Interviewer: The target is a histidine kinase from Pseudomonadota, possibly just one domain of it: MQLDLALLSELQEVMDDEFVELIETYIDDSTLRLAQVKDAVERGDGVGLRQSAHSMKGSSSNIGATSLAEILKLLEAAGMHNNLSEAQGLMDAVCAEHFHVCEALKKLYLGT

The starting design is an 88-residue minibinder: MISELEEIKKESPEFSVIIRLFKRVIEAGEDSSGDFSKAEYKIARQIFKKLRKIVKESGSEGARELAKILLALFRDFYEEFYEEERKQ

Structure prediction before any mutation:
């Protein structure tokens, strides 16, 4: 798990009272996008894989989830090249990193 | 647009956090087909809101002018994204 805490502090400064909602939105949206990534890989849908990984990568990078964004970049490329073998090999890592990111965000900002 | 933002950041450190966050949103959009996540949209909207508030309310002419420059740069990038939201 890798969170850029300096970036999150900057986000908190800019977002003001909208910061908690941003974090909640990220968790909900990234969870949906990860399910879409899983489904695309299972169905052999390279276009769907590229699109869902791309969206999740952008938001993950912007909230400081750097390691997760790097895995999603590889999944996006696998979708672009329709390389399902590579995509399947990344699924355990992306799921584990997403879980750890969300748990860290909840602990840091949502009081769980 | 990235190089213009780096120059502004060097000369106006009071806007550095806003510029840094805006640059990250632009970089995410340039890597994509222009699609933004909900989180990226929320960050971009907040940046735009803060810049508009500076234009309206700051007593500093320099700060108002810089905010206008940043809004113009951001508007060209953001306008497709903003139009997509209206259609929803």
């Amino acid at each position: 798990m890798q969170l850029d805490l300096a970036l999150l502090s900057e986000l908190q400064e800019v977002m003001d009272d909208e910061f908690v909602e941003l974090i909640e939105t990220y968790i909900d949206d990234s969870t949906l996008r990860l399910a879409q990534v899983k489904d695309a890989v299972e169905r052999g849908d390279g276009v769907g894989l590229r699109q869902s990984a791309h969206s999740m990568k952008g938001s993950s990078s912007n909230i400081g989830a750097t390691s997760l964004a790097e895995i999603l970049k590889l999944l996006e490329a696998a979708g672009m090249h329709n390389n399902l073998s590579e995509a399947q090999g990344l699924m355990d890592a992306v799921c584990a990193e997403h879980f750890h990111v969300c748990e860290a965000l909840k602990k840091l900002y949502l009081g769980t | 647009m990235i190089s213009e933002l780096e120059e502004i950041k060097k000369e106006s450190p009071e806007f550095s956090v806003i510029i840094r966050l805006f640059k990250r949103v632009i970089e995410a959009g340039e890597d994509s087909s222009g699609d933004f996540s909900k989180a990226e949209y929320k960050i971009a909207r907040q940046i735009f809101k803060k810049l508009r508030k500076i234009v309206k309310e700051s007593g500093s002419e320099g700060a108002r002018e810089l905010a206008k420059i940043l809004l113009a740069l951001f508007r060209d990038f953001y306008e497709e994204f903003y139009e997509e939201e209206r259609k929803q």

Where does it sit?

Designer: On a mostly helical surface, where target L7, L11, V14, M15 and L22 lie among acidic residues, beside a more polar stretch from H54 to N62. The binder presents two helices and their connecting loop. All structures and binding effects here are computed, not measured.

Interviewer: Each round alters the parent, the best binder so far. We begin with D35S, S37Q and E40A. In the loop, D35 grazes target H54, and S37 grazes D29 and S59. On helix 2, E40 rests on target S59 and hydrogen-bonds to N62. Tell me what these replacements do to affinity.

Designer: They leave predicted affinity about unchanged, so the parent stays. S35 hydrogen-bonds to the backbone of target Q51 and Q37 meets G58, but A40 loses the bond to N62. Gains and losses may cancel.

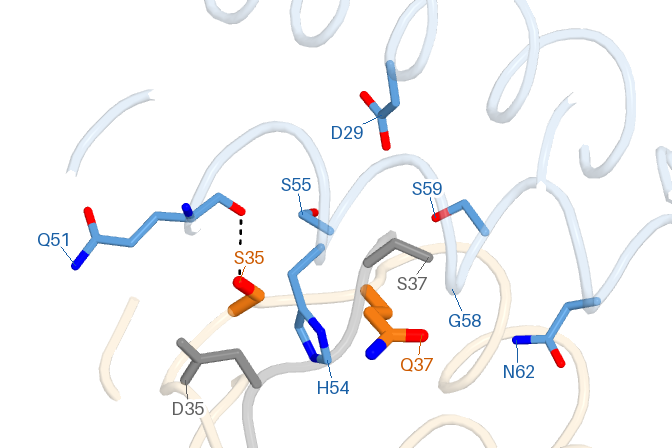
S37Q and D35S near target Q51, H54, S55 and G58, with old side chains gray, new ones orange and target residues blue. Throughout, dashed lines are the polar contacts of just the one model drawn; some don't hold up in repeat predictions, and the text doesn't count them.

Interviewer: A28, on helix 1, brushes target H54, G58 and N62. I43, on helix 2, packs against target L11 and L22. Do A28S and I43V raise, lower or preserve binding?

Designer: They lower it in the prediction, and are dropped. S28 settles against target G58, and V43 keeps both leucines. The shorter valine may fill that hydrophobic space less well, though neither replacement is isolated.

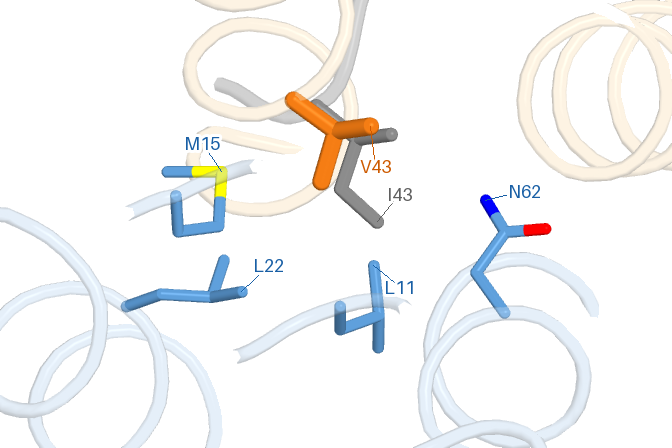
I43V beside target L11, M15, L22 and N62.

Interviewer: R20 forms a salt bridge with target E10, K38 skims T25 and D29, and Q46 lies on V14 and M15, hydrogen-bonding to the V14 backbone. R20K, K38E and Q46E: good idea or bad?

Designer: Predicted binding drops, so the parent stands. K20 keeps the bridge and E38 makes a backbone hydrogen bond to target D29. But E46 sits near target E18, and binder K50 loses its bridge to target D16. Added negative charge probably suits this acidic surface poorly.

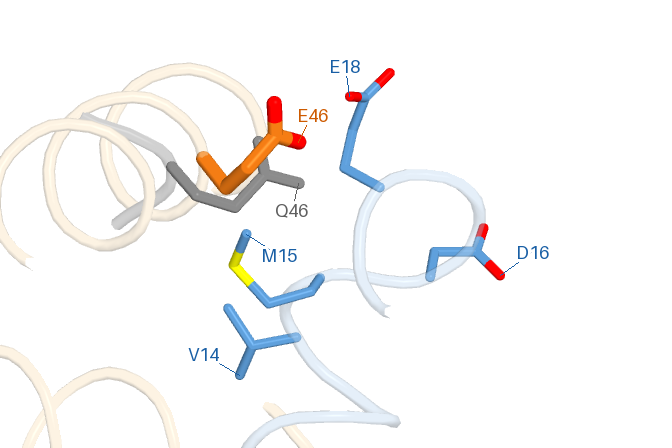
Q46E with target V14, M15, D16 and E18.

Interviewer: S37 and K38, where the loop enters helix 2, make only glancing contacts around target D29. After S37T and K38P, how well does it bind?

Designer: Better than before, by prediction, and both carry forward. T37 packs against target R33, S55 and S59, and P38 against D29. Threonine's extra methyl may improve the fit while proline stiffens the helix's start; I can't divide the credit.

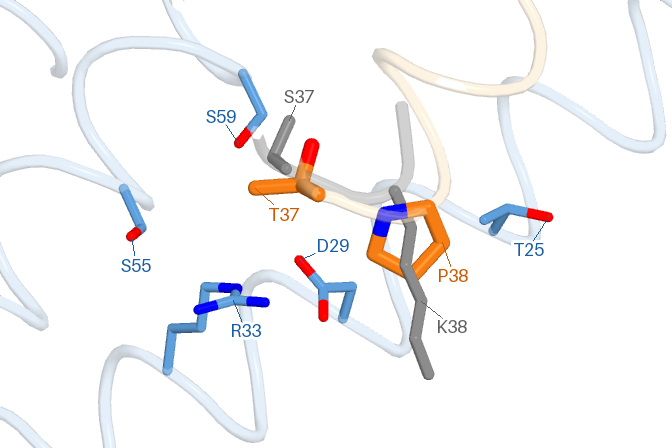
S37T and K38P among target T25, D29, R33, S55 and S59.

Interviewer: P13, on helix 1, has no lasting contact with the target. Is binding gained or reduced with P13R?

Designer: Gained, in the model, and this becomes the parent. Binder R13 forms a salt bridge with target E13. The long, positive side chain likely helps by reaching an acid that proline cannot.

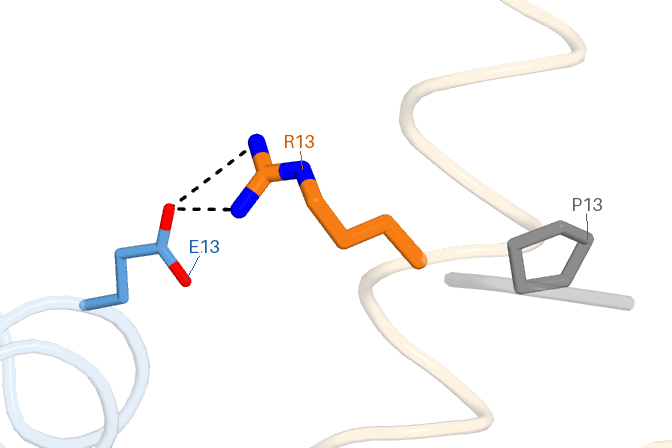
P13R and target E13.

Interviewer: I47, on helix 2, only brushes target V14. How should I47A rank against the parent?

Designer: Below it in predicted binding, so isoleucine stays. A47 loses that touch. Binder R13, E14 and V17 pick up contacts, but binder L21 comes off target L11 and V14, and R24 off L7. I infer that I47 helps position helix 1.

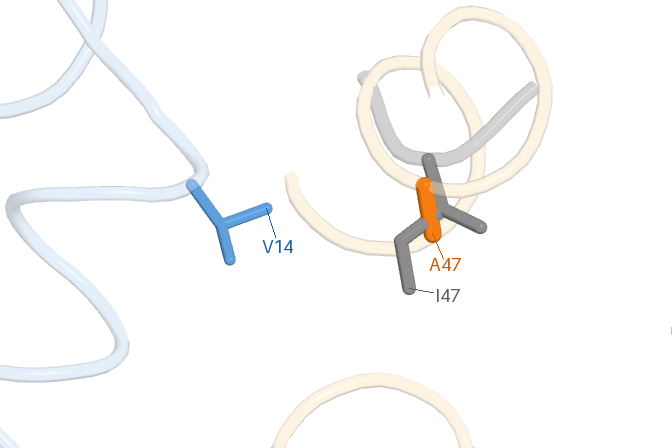
I47A near target V14.

Interviewer: V25, on helix 1, makes a backbone hydrogen bond to target N62. A39 grazes target L22, T25 and Y26, and I43 lies against L11 and L22. Tell me what V25Q, A39Q and I43N do to affinity.

Designer: They lower predicted affinity sharply and are discarded. No reliable binding arrangement emerges, so I can't describe new contacts. Polar amides in hydrophobic positions are a plausible cause, particularly asparagine facing the leucines.

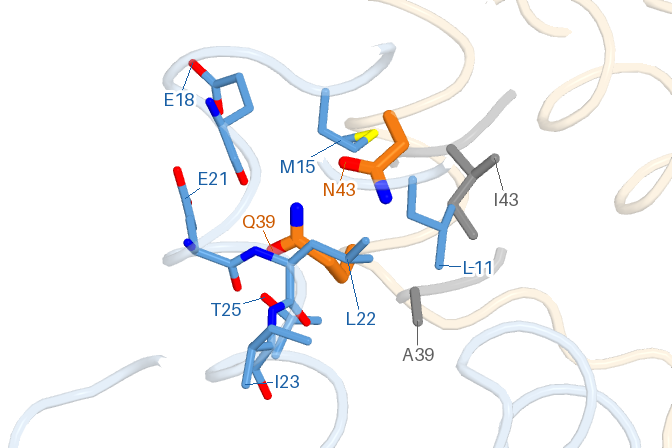
I43N and A39Q laid onto the parent's pose, near target L11, M15, L22 and T25.

Interviewer: A28 now rests on target G58. In the loop, S32 lies against target H54, with a backbone hydrogen bond to it. Do A28S and S32G raise, lower or preserve binding?

Designer: They raise it, as modelled, and both are kept. G32 lets go of the target, while S28 stays on G58, hydrogen-bonds to N62 and makes a backbone bond to H54. Glycine's flexibility may let the serine settle. A28S also appears in the weaker pairing with I43V, so its companions seem to matter.

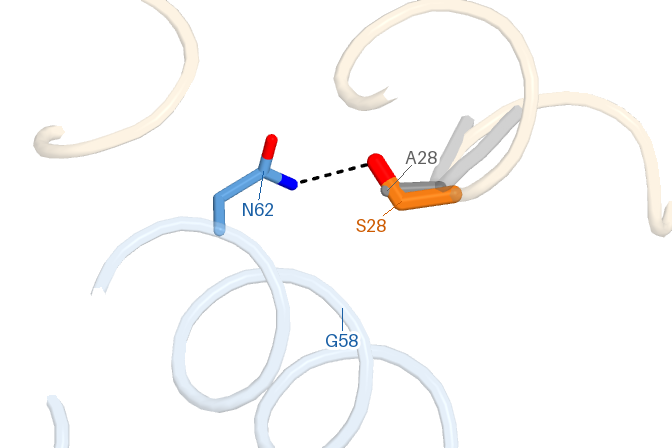
A28S beside target G58 and N62.

Interviewer: V25 still has its backbone bond to target N62, and Q46 hydrogen-bonds to the backbones of target V14 and M15. V25A with Q46K: good idea or bad?

Designer: Bad on the prediction; binding drops and neither is kept. K46 trades those backbone bonds for salt bridges with target D17 and E18, while A25 scarcely reaches N62. Either the trade or the lost valine could be responsible.

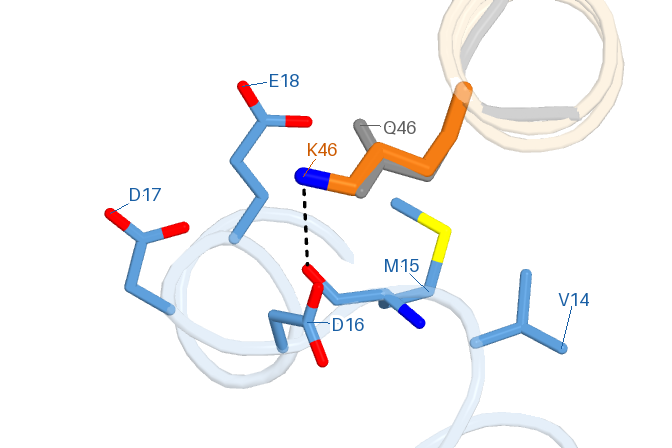
Q46K along target V14, M15, D16, D17 and E18.

Interviewer: On helix 1, V17 packs against target E10, and V25 bonds to N62 as before. After V17I and V25A, how well does it bind?

Designer: Less well, the model says, so the parent holds. I17 extends to target E13 and V14, but A25 loses the bond to N62, and binder S28 loses its hold on target G58 and N62. Suspicion falls on V25A, common to this round and the previous one.

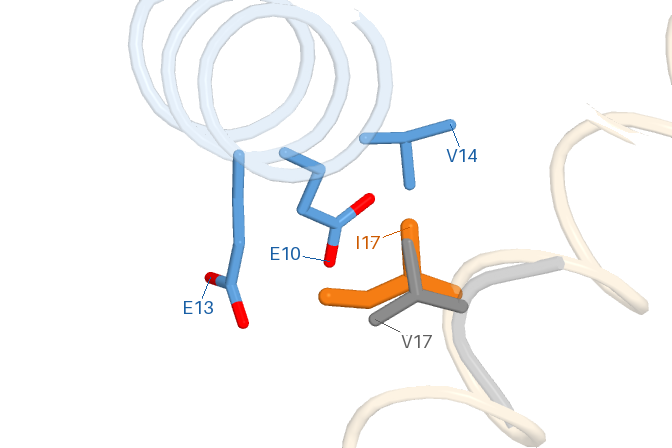
V17I against target E10, E13 and V14.

Interviewer: On helix 2, E40 hydrogen-bonds to target N62 and the S59 backbone. K42 lies along target L22 and T25 and pairs with E21, and I47 brushes V14. Is binding gained or reduced with E40I, K42N and I47Q?

Designer: Greatly reduced in the prediction, with no dependable pose, so all are dropped. Isoleucine's side chain cannot hydrogen-bond, asparagine cannot make a salt bridge, and glutamine makes position 47 polar. Any of these might contribute.

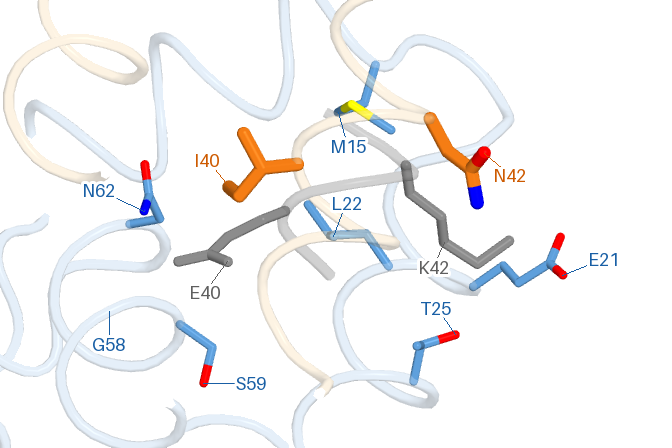
K42N and E40I laid onto the parent's pose, near target E21, L22, T25, S59 and N62.

Interviewer: In the loop, D31 rests on target H54, close to the like charge of E76. How should D31E rank against the parent?

Designer: About level in predicted binding, so D31 remains. E31 forms a salt bridge with target K57 but leaves H54. The exchange seems to bring no net benefit.

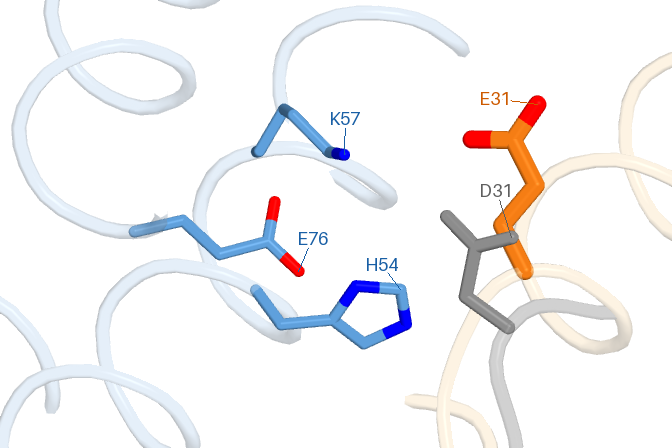
D31E among target H54, K57 and E76.

Interviewer: T37 nestles against target R33, S55 and S59, and V25 has its backbone bond to N62. Tell me what V25R and T37V do to affinity.

Designer: They lower it greatly, by prediction, and are set aside. R25 finds no stable partner and V37 retains only target S55. Binder L21 slips off target V14, and S28 off H54 and G58. Arginine's bulk and charge may unseat helix 1, though threonine's lost hydroxyl could also matter.

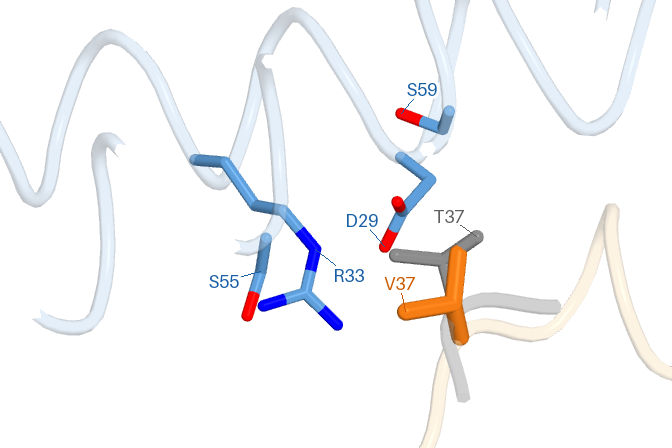
T37V near target D29, R33, S55 and S59.

Interviewer: V17 touches target E10, R20 forms a salt bridge with it, and A39 rests on target Y26. Do V17L, R20M and A39V raise, lower or preserve binding?

Designer: They raise predicted binding, and all enter the parent. L17 spans target E10, E13 and V14, M20 lies on L7 and E10, and V39 fits against L22, T25, Y26 and S59. Broader nonpolar packing plausibly outweighs the lost salt bridge and binder V25's lost backbone bond, but no single replacement can claim the gain.

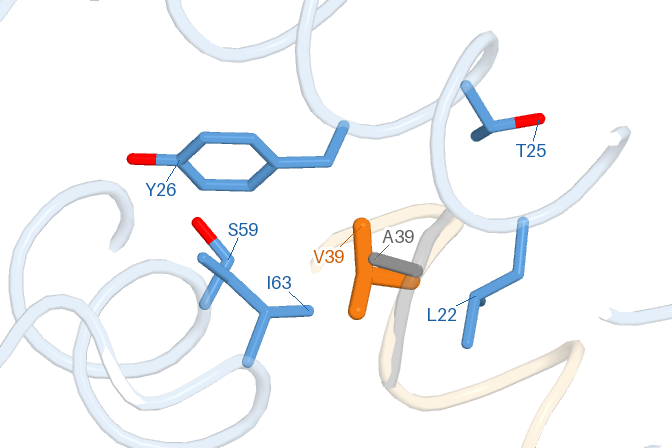
A39V among target L22, T25, Y26, S59 and I63.

Interviewer: V25 now only skims target N62. V25A alone: good idea or bad?

Designer: Bad, as computed; binding drops and valine stays. A25 skims N62 too, and although binder D31 again nears target E76, the contacts hardly explain the loss. Valine may support the binder's own packing, which would fit every round that replaces it.

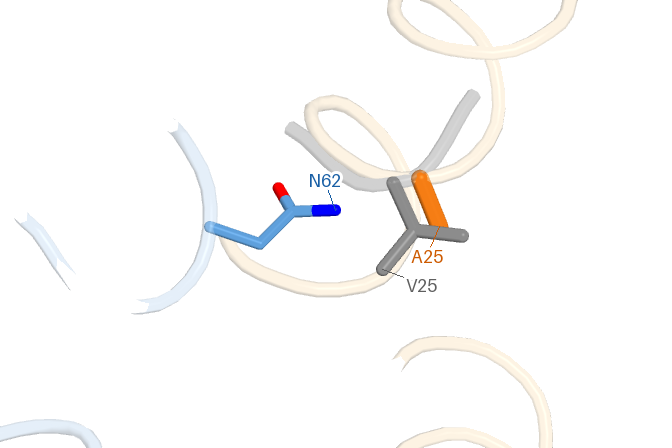
V25A beside target N62.

Interviewer: Q46 still packs on target V14 and M15 and bonds to their backbones. After Q46K alone, how well does it bind?

Designer: About as well as before, by prediction, so glutamine stays. K46 keeps the bond to target M15 and forms salt bridges with D17 and E18, but leaves V14. That looks like an even trade, pointing to V25A as the cost in their earlier pairing.

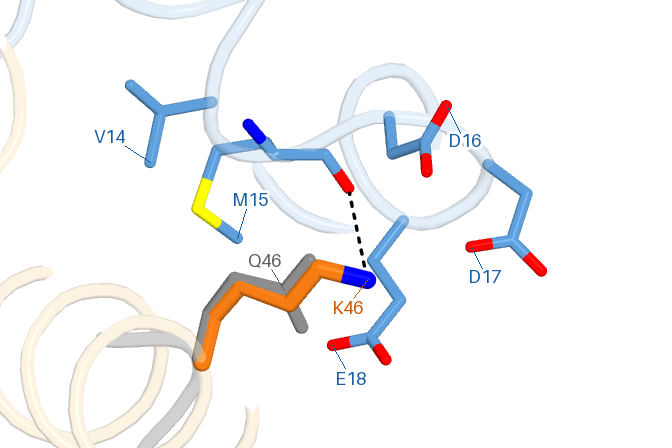
Q46K with target V14, M15, D16, D17 and E18.

Interviewer: Which design comes out best?

Designer: The one carrying P13R, V17L, R20M, A28S, S32G, S37T, K38P and A39V. Its predicted binding is far better than the starting design's, with a confidently modelled interface: MISELEEIKKESREFSLIIMLFKRVIESGEDGSGDFTPVEYKIARQIFKKLRKIVKESGSEGARELAKILLALFRDFYEEFYEEERKQ

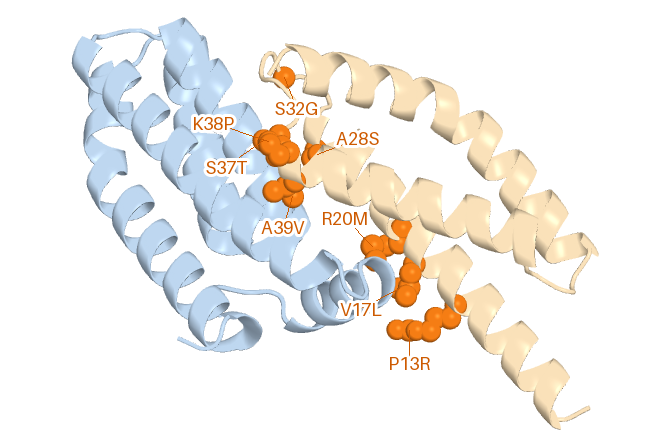
The final complex, with the target pale blue, the binder pale orange and side chains that differ from the start as orange spheres.

Interviewer: What does this target want from a binder?

Designer: The predictions favor nonpolar side chains at binder positions 17, 20, 21, 39 and 43, covering target L7, L11, V14, L22 and Y26, with V25 and I47 apparently supporting them. Around that patch, they favor positive residues facing acids: binder R13 with target E13, K42 with E21, and K50 with D16. Hydrogen bonds complete the fit, from binder S28 and E40 to target N62, and from R24 and Q46 to the target backbone. Compact T37 and P38 suit the entry to helix 2. Many of these preferences come from grouped replacements, so individual contributions are uncertain.

The predictions argue against shrinking binder V25 or I47, putting polar side chains in the hydrophobic positions, and adding negative charge near target E18. They also give little reason to pursue a new salt bridge that costs an existing contact.